A binder for this site on the bacterial small ribosomal subunit protein bS16 faces mixed chemistry: positively charged side chains, aromatic surfaces and loops with exposed backbone lie close together. It must cover nonpolar surface without leaving buried polar groups unpaired.

Target sequence: MSVKIRLMRLGAKKKPFYRIVVADSRVQRDGKCIEQIGFYNPMVECGAPGFLKVNAERLGYWLGVGAQPTDRVSWFIKKGFIEAQSGSAASTAQEA

Starting minibinder, 90 residues: HNERLLIKAADIFAKAEEAFDHNERGMSILFNAGQFQGKIQKLVDGEISEEEMAAIIEEYISIFESFYEEHSDDPNIQAIVAGFLEIARQ

Predicted complex (target, then binder):
């Protein structure tokens, strides 16, 4: 699997801000991502608006098709900061 | 003074981002470091008082001391954590 869900560092060196993106590791050299699905601002108070936001439907879709979260993204999922809507890929399966 | 502390915290955070392995241990430190930098920003912006910040500083001193003890096997991590402790104690 070559598709990753990762944090992309933006902002000034001393103003940390991240986008949560889906990127193909084979084309990462171009600096382009497949999709931006959220953001993370480590300076915003945990739980406040603007701290962390992810499109749960898009996250669930990409996880469902086998995209691999990096360790940083996995940490957020494990801690419960990010929830995936885990039915998106299965919704296209009519045979069941 | 407070603006200078914010600049120092931001610089150490950036070094920590480059230095830490992207594992669960490193993420816990980065999470707390980012939150601490955010509290310093609130102090600079006037959103919290110096009295409120004093209580917050005590909490972060405890947190960073725990990280320092926990990572006795990695002097690079300890050096970065010590930097945050120095800022908190100012």
């Amino acid at each position: 699997m070559s598709v990753k869900i990762r944090l992309m560092r933006l902002g000034a060196k001393k103003k940390p801000f991240y986008r949560i993106v889906v990127a193909d590791s084979r084309v990462q050299r171009d600096g382009k991502c497949i999709e931006q699905i959220g953001f993370y601002n480590p300076m915003v108070e945990c739980g406040a608006p603007g701290f962390l936001k992810v499109n749960a439907e898009r996250l669930g879709y990409w996880l469902g098709v086998g995209a691999q979260p990096t360790d940083r993204v996995s940490w957020f999922i494990k801690k419960g900061f990010i929830e995936a809507q885990s039915g998106s890929a299965a919704s296209t399966a009519q045979e069941a | 003074h407070n603006e200078r502390l914010l600049i120092k915290a931001a610089d150490i955070f950036a070094k920590a981002e480059e230095a830490f392995d992207h594992n669960e241990r490193g993420m816990s430190i980065l999470f707390n470091a980012g939150q601490f930098q955010g509290k310093i920003q609130k102090l600079v912006d006037g959103e919290i008082s110096e009295e409120e910040m004093a209580a917050i500083i005590e909490e972060y001193i405890s947190i960073f001391e725990s990280f320092y003890e926990e990572h006795s096997d990695d002097p690079n991590i300890q050096a970065i954590v010590a930097g945050f402790l120095e800022i908190a104690r100012q």

Every structure and effect on binding here is computed rather than measured, reflecting how a predictive model judges the interface. All changes are in the binder, each made on the best variant so far, the working design.

## Trial 1: positions 13 and 27

The binder receives tyrosine in place of Phe13 (first helix), which rests on target Pro16 and Pro42, and leucine in place of Met27 (second helix), which meets target Arg72, Trp75 and Phe76. The variant ranks better and becomes the working design. Tyr13 keeps both prolines and adds a hydrogen bond to target Tyr18, while Leu27 gives up Phe76. The new bond may explain the gain, though neither change is isolated.

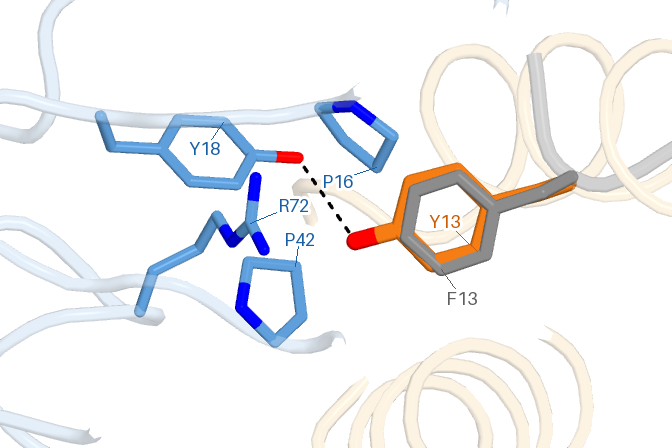
Tyrosine (orange) in place of Phe13 (gray), with target Pro16, Tyr18, Pro42 and Arg72 (blue). Each close-up shows one of several predicted models, with close polar atoms joined by dashes; the description keeps to bonds found in a majority of the models.

## Trial 2: position 24

Proline goes in place of Glu24, which forms a salt bridge with target Lys78. Computed binding goes up, and the change is kept. Pro24 lies against target Asp71. Proline often suits the start of a helix, as here, perhaps outweighing the loss of both this bridge and one between binder Lys39 and target Glu45.

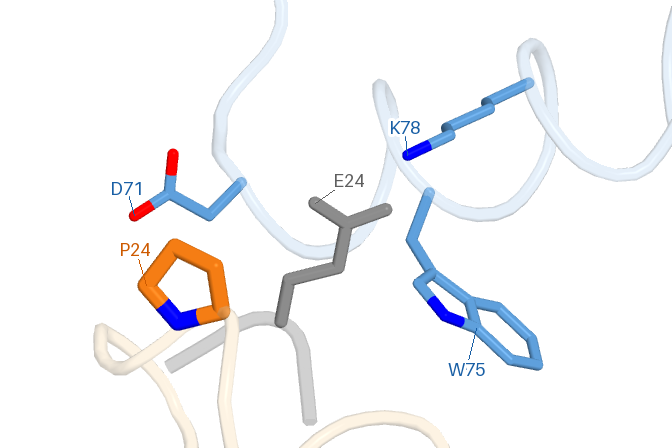
Proline in place of Glu24, with target Asp71, Trp75 and Lys78.

## Trial 3: positions 22 and 35

Tyrosine goes in place of His22, a loop residue grazing target Asp71, and tryptophan in place of second-helix Gln35, which hydrogen-bonds to the backbone of target Pro42, Val44 and Cys46. The variant ranks far worse and cannot be placed reliably. Tryptophan probably cannot reproduce the bonds of glutamine's amide, although Tyr22 may contribute.

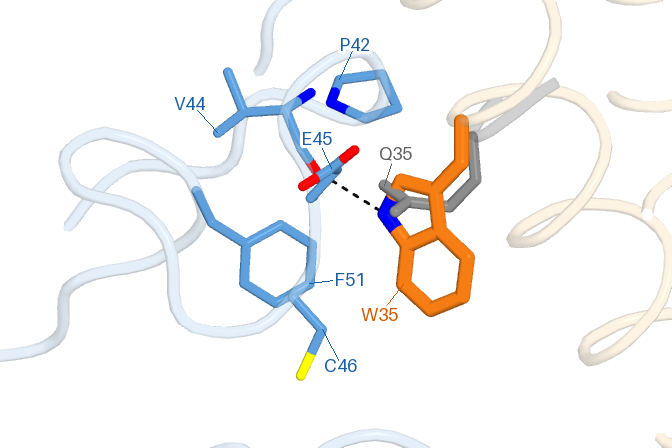
Tryptophan in place of Gln35, with target Pro42, Val44 and Cys46.

## Trial 4: positions 34 and 39

The second helix takes proline in place of Gly34, which brushes target Pro42 and Met43, and arginine in place of Lys39, now marginally touching target Glu45. Computed binding goes down sharply, leaving the pose uncertain. A mid-helix proline, which disrupts backbone hydrogen bonding, is the likelier cause.

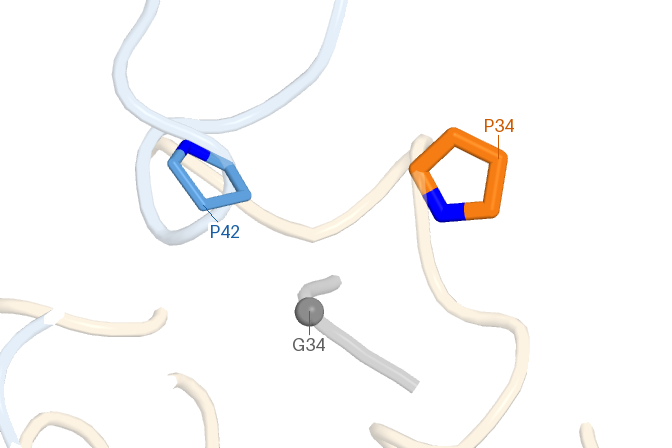
Proline in place of Gly34, overlaid on the earlier pose beside target Pro42.

## Trial 5: positions 13 and 31

Isoleucine goes in place of Tyr13, the partner of target Pro16, Tyr18 and Pro42, and tyrosine in place of second-helix Phe31, nestled among target Cys46, Phe51, Trp75 and Phe81. The pair ranks far worse, with no dependable pose. Losing the ring at 13 or burying a hydroxyl at 31 could each be responsible.

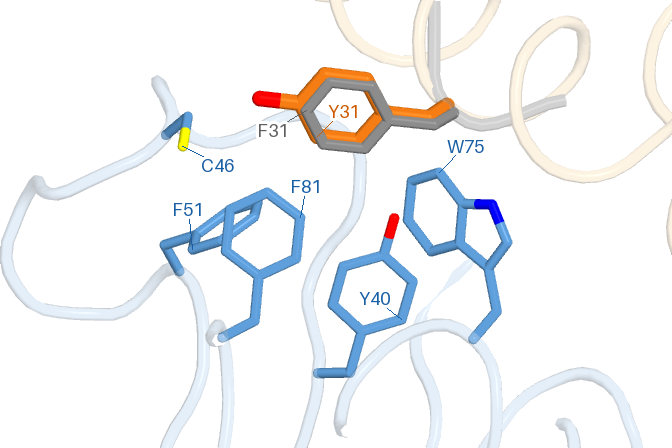
Tyrosine in place of Phe31, overlaid on the earlier pose with target Phe51, Trp75 and Phe81.

## Trial 6: position 28

Aspartate goes in place of second-helix Ser28, which skims target Trp75 and Lys79. The ranking is about level, and serine stays. Asp28 hydrogen-bonds to Trp75, leans on it and pairs with Lys79; the cost of stripping water from its charge may cancel these gains.

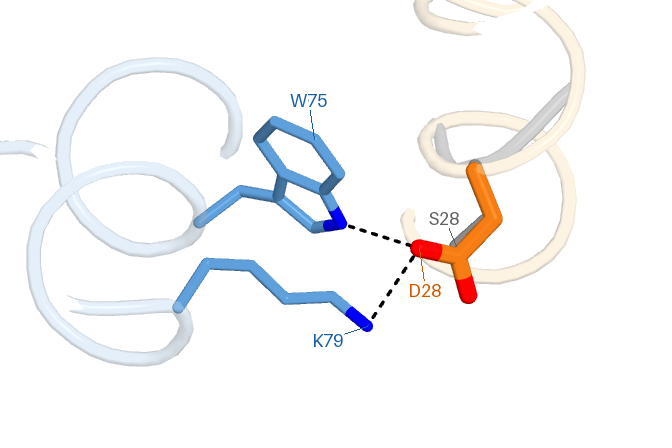
Aspartate in place of Ser28, with target Trp75 and Lys79.

## Trial 7: positions 21 and 27

This trial puts glutamate in place of first-helix Asp21, salt-bridged to target Arg72, and methionine in place of Leu27, which covers target Asp71, Arg72 and Trp75. Computed binding hardly moves, and neither change is kept. Glu21 finds no lasting contact, while Met27 matches leucine's contacts, suggesting that either nonpolar chain fits.

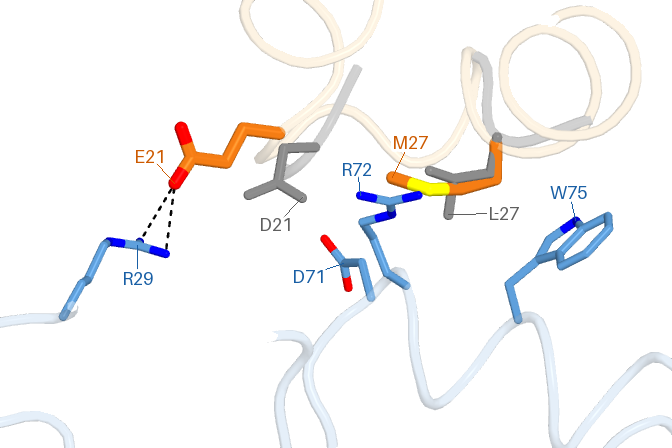
Methionine in place of Leu27 and glutamate in place of Asp21, with target Asp71, Arg72 and Trp75.

## Trial 8: positions 28 and 31

Aspartate returns in place of Ser28, near target Trp75 and Lys79, alongside proline in place of Phe31, which occupies the target's aromatic pocket. The variant ranks far worse, and its placement is unclear. Since Asp28 alone is neutral, proline is the probable cause, emptying the pocket and distorting the helix.

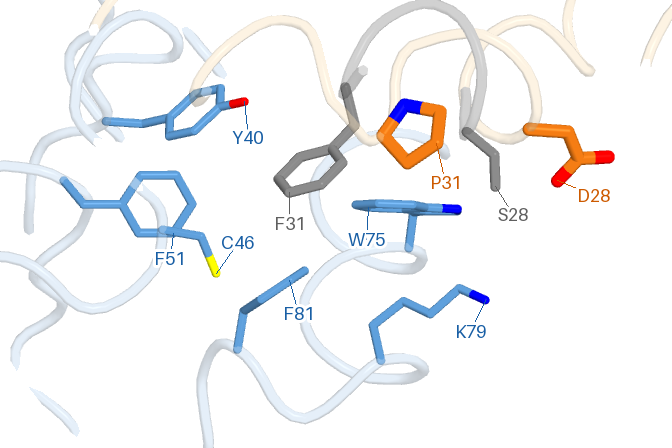
Proline in place of Phe31 and aspartate in place of Ser28, overlaid on the earlier pose with target Phe51, Trp75 and Lys79.

## Trial 9: positions 21 and 57

Glutamate again goes in place of Asp21, the partner of target Arg72, now with lysine in place of Ile57, a third-helix residue without stable target contact. The variant ranks better, and both changes enter the working design. Glu21 keeps the salt bridge, and Lys57 gains no steady partner. The contacts do not explain the improvement.

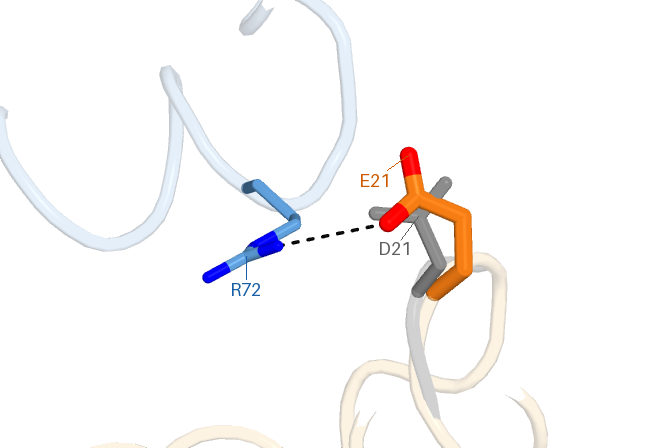
Glutamate in place of Asp21, with target Arg72.

## Trial 10: positions 34 and 35

Methionine goes in place of Gly34, beside target Pro42 and Met43, and leucine in place of Gln35, which grips that loop's backbone. Computed binding goes down steeply, and no trustworthy pose emerges. Leucine's side chain cannot hydrogen-bond, and methionine may crowd the loop; either could account for the fall.

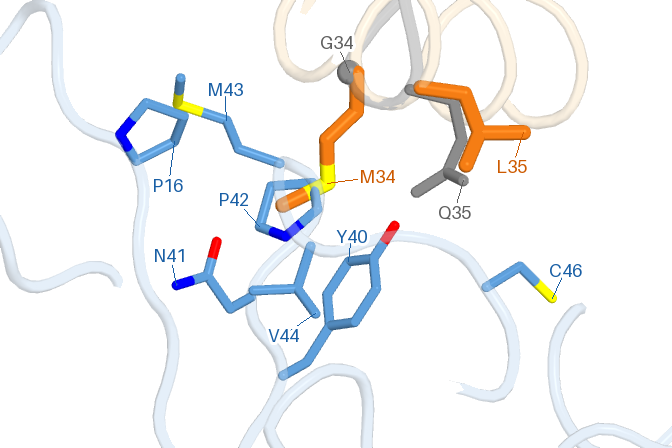
Leucine in place of Gln35 and methionine in place of Gly34, overlaid on the earlier pose with target Pro42, Met43 and Val44.

## Trial 11: positions 17 and 31

The binder takes glutamine in place of first-helix Glu17, which pairs with target Arg9 and hydrogen-bonds to target Tyr18, and arginine in place of the pocket-filling Phe31. It ranks far worse, without a credible pose. Plausible causes are the lost salt bridge and a charge directed into nonpolar surroundings.

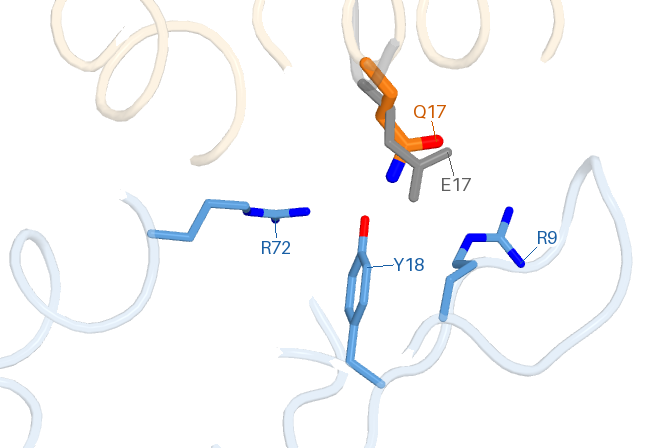
Glutamine in place of Glu17, overlaid on the earlier pose with target Arg9, Tyr18 and Arg72.

## Trial 12: positions 17 and 20

Aspartate goes in place of Glu17, the partner of target Arg9 and Tyr18, and tyrosine in place of first-helix Phe20, which lacks persistent target contact. Computed binding goes down. Asp17 keeps both polar links and adds a bridge to target Arg72, as binder Tyr13 and Leu30 also gain contact with that arginine, but it no longer rests against Tyr18. Tyr20 remains unengaged. The shorter acid may fit less snugly.

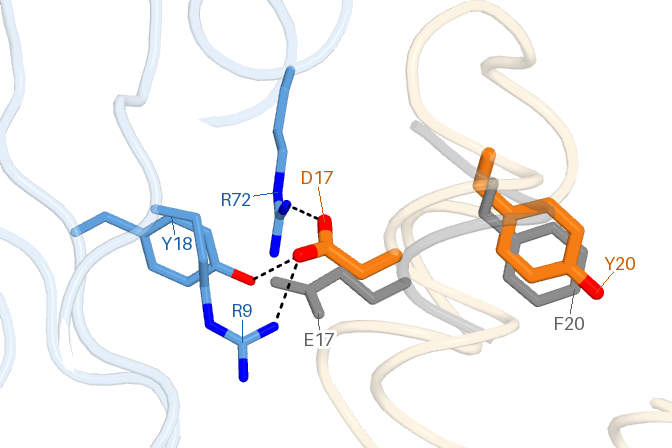
Aspartate in place of Glu17 and tyrosine in place of Phe20, with target Arg9, Tyr18 and Arg72.

## Trial 13: position 37

Leucine goes in place of second-helix Gln37, which touches target Met43 and hydrogen-bonds to the backbone of target Lys14. The variant ranks about the same, so glutamine stays. Leu37 meets target Pro16 and Met43, while binder Glu17 loses its packing against target Tyr18. Added nonpolar contact may offset that and the missing hydrogen bond.

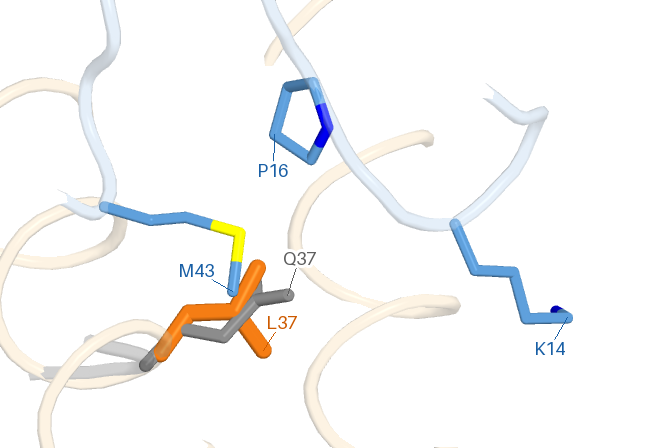
Leucine in place of Gln37, with target Lys14, Pro16 and Met43.

## Trial 14: positions 13 and 17

Phenylalanine in place of Tyr13 and aspartate in place of Glu17 alter both residues that hydrogen-bond to target Tyr18. The result ranks worse. Phe13 retains the target prolines but loses its hydrogen bond, and Asp17 again trades packing against Tyr18 for a bridge to target Arg72. A looser hold on Tyr18 is a likely reason.

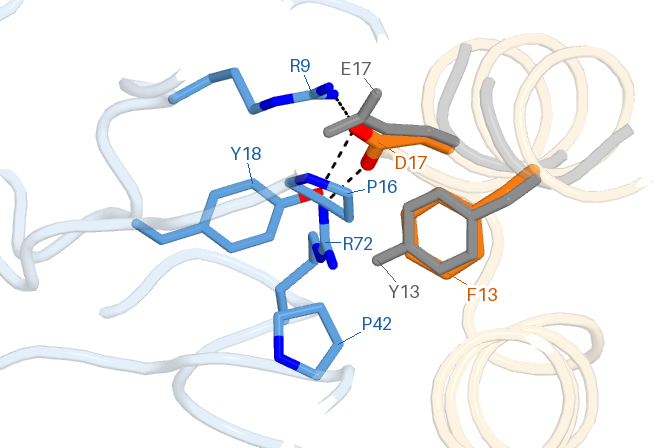
Aspartate in place of Glu17 and phenylalanine in place of Tyr13, with target Arg9, Tyr18 and Arg72.

## Trial 15: positions 13 and 17

Valine goes in place of Tyr13, which lies across target Pro16 and Pro42, and arginine in place of Glu17, paired with target Arg9. Computed binding goes far down, with the pose in doubt. Arg17 probably repels Arg9, and valine may be too short to span the prolines.

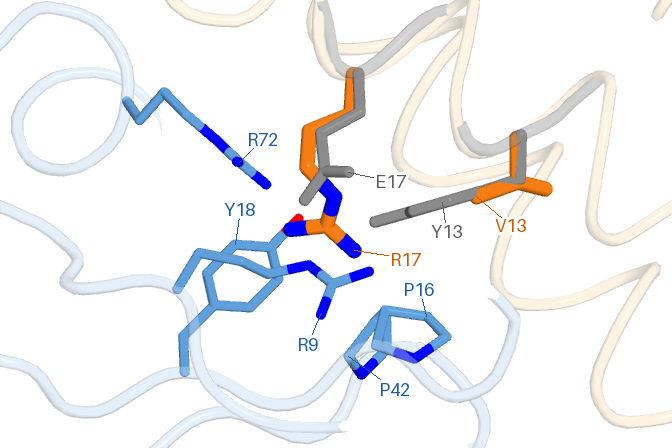
Arginine in place of Glu17 and valine in place of Tyr13, overlaid on the earlier pose with target Arg9, Pro16 and Tyr18.

## Trial 16: positions 11 and 13

The first helix takes arginine in place of Asp11, salt-bridged to target Lys14, and glycine in place of Tyr13, which engages target Pro16, Tyr18 and Pro42. This ranks far worse and yields no reliable complex. Charge repulsion, the missing ring and a more flexible helix may all contribute.

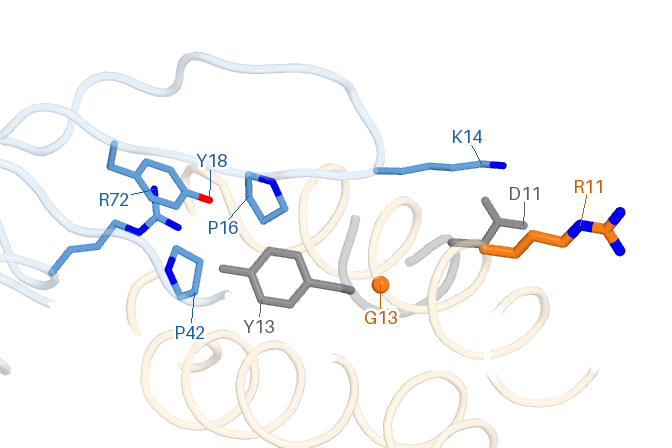
Glycine in place of Tyr13 and arginine in place of Asp11, with target Lys14, Pro16, Tyr18 and Pro42.

## Trial 17: positions 27 and 28

Phenylalanine goes in place of Leu27, which sits on target Asp71, Arg72 and Trp75, and glutamate in place of Ser28, lightly touching target Trp75 and Lys79. Computed binding goes down, so the working design stands. Phe27 keeps leucine's partners, and Glu28 leans on Trp75 and pairs with Lys79. Elsewhere, binder Ala14 meets target Lys13 and binder Glu17 loses packing against target Tyr18, hinting that the bulkier ring shifts the binder.

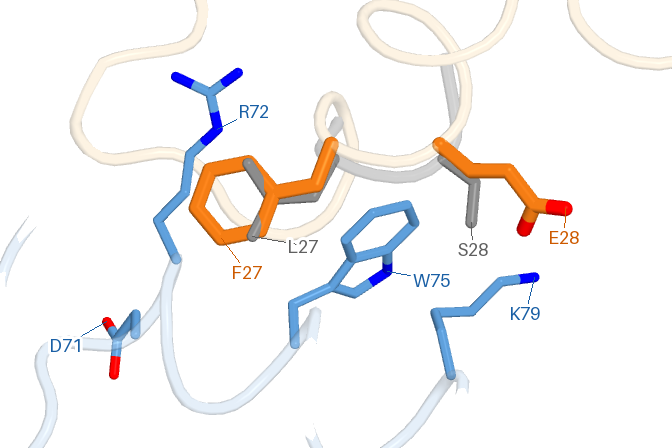
Phenylalanine in place of Leu27 and glutamate in place of Ser28, with target Asp71, Arg72, Trp75 and Lys79.

## The final design

The best design, from trial 9, carries Tyr13, Glu21, Pro24, Leu27 and Lys57. It ranks far better than the start, and its interface is predicted with confidence.

Final sequence: HNERLLIKAADIYAKAEEAFEHNPRGLSILFNAGQFQGKIQKLVDGEISEEEMAAIKEEYISIFESFYEEHSDDPNIQAIVAGFLEIARQ

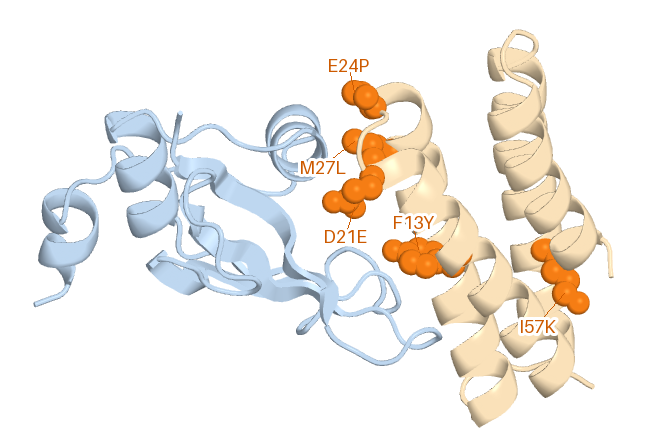
The final complex, with the target pale blue, the binder pale orange and side chains that differ from the start as orange spheres.

## What the predictions favor

On the binder's first helix, the predictions favor tyrosine at 13, covering target Pro16 and Pro42 while bonding to Tyr18, and glutamate at 17, reaching target Arg9 and Tyr18. Acids at 11 and 21 complement target Lys14 and Arg72. On the second helix, they favor proline at 24, a medium nonpolar chain at 27 against target Trp75, phenylalanine at 31 in the aromatic pocket, and glutamine at 35 to pair with the target's loop backbone.

Most of these preferences are inferred from paired changes. With that caution, the predictions disfavor mid-helix proline, positive charge facing target Arg9 or Lys14, a shorter acid at 17, loss of the ring at 13, polar groups at 31 and added bulk at 27 or 34. An extra salt bridge from position 28 brings no computed gain.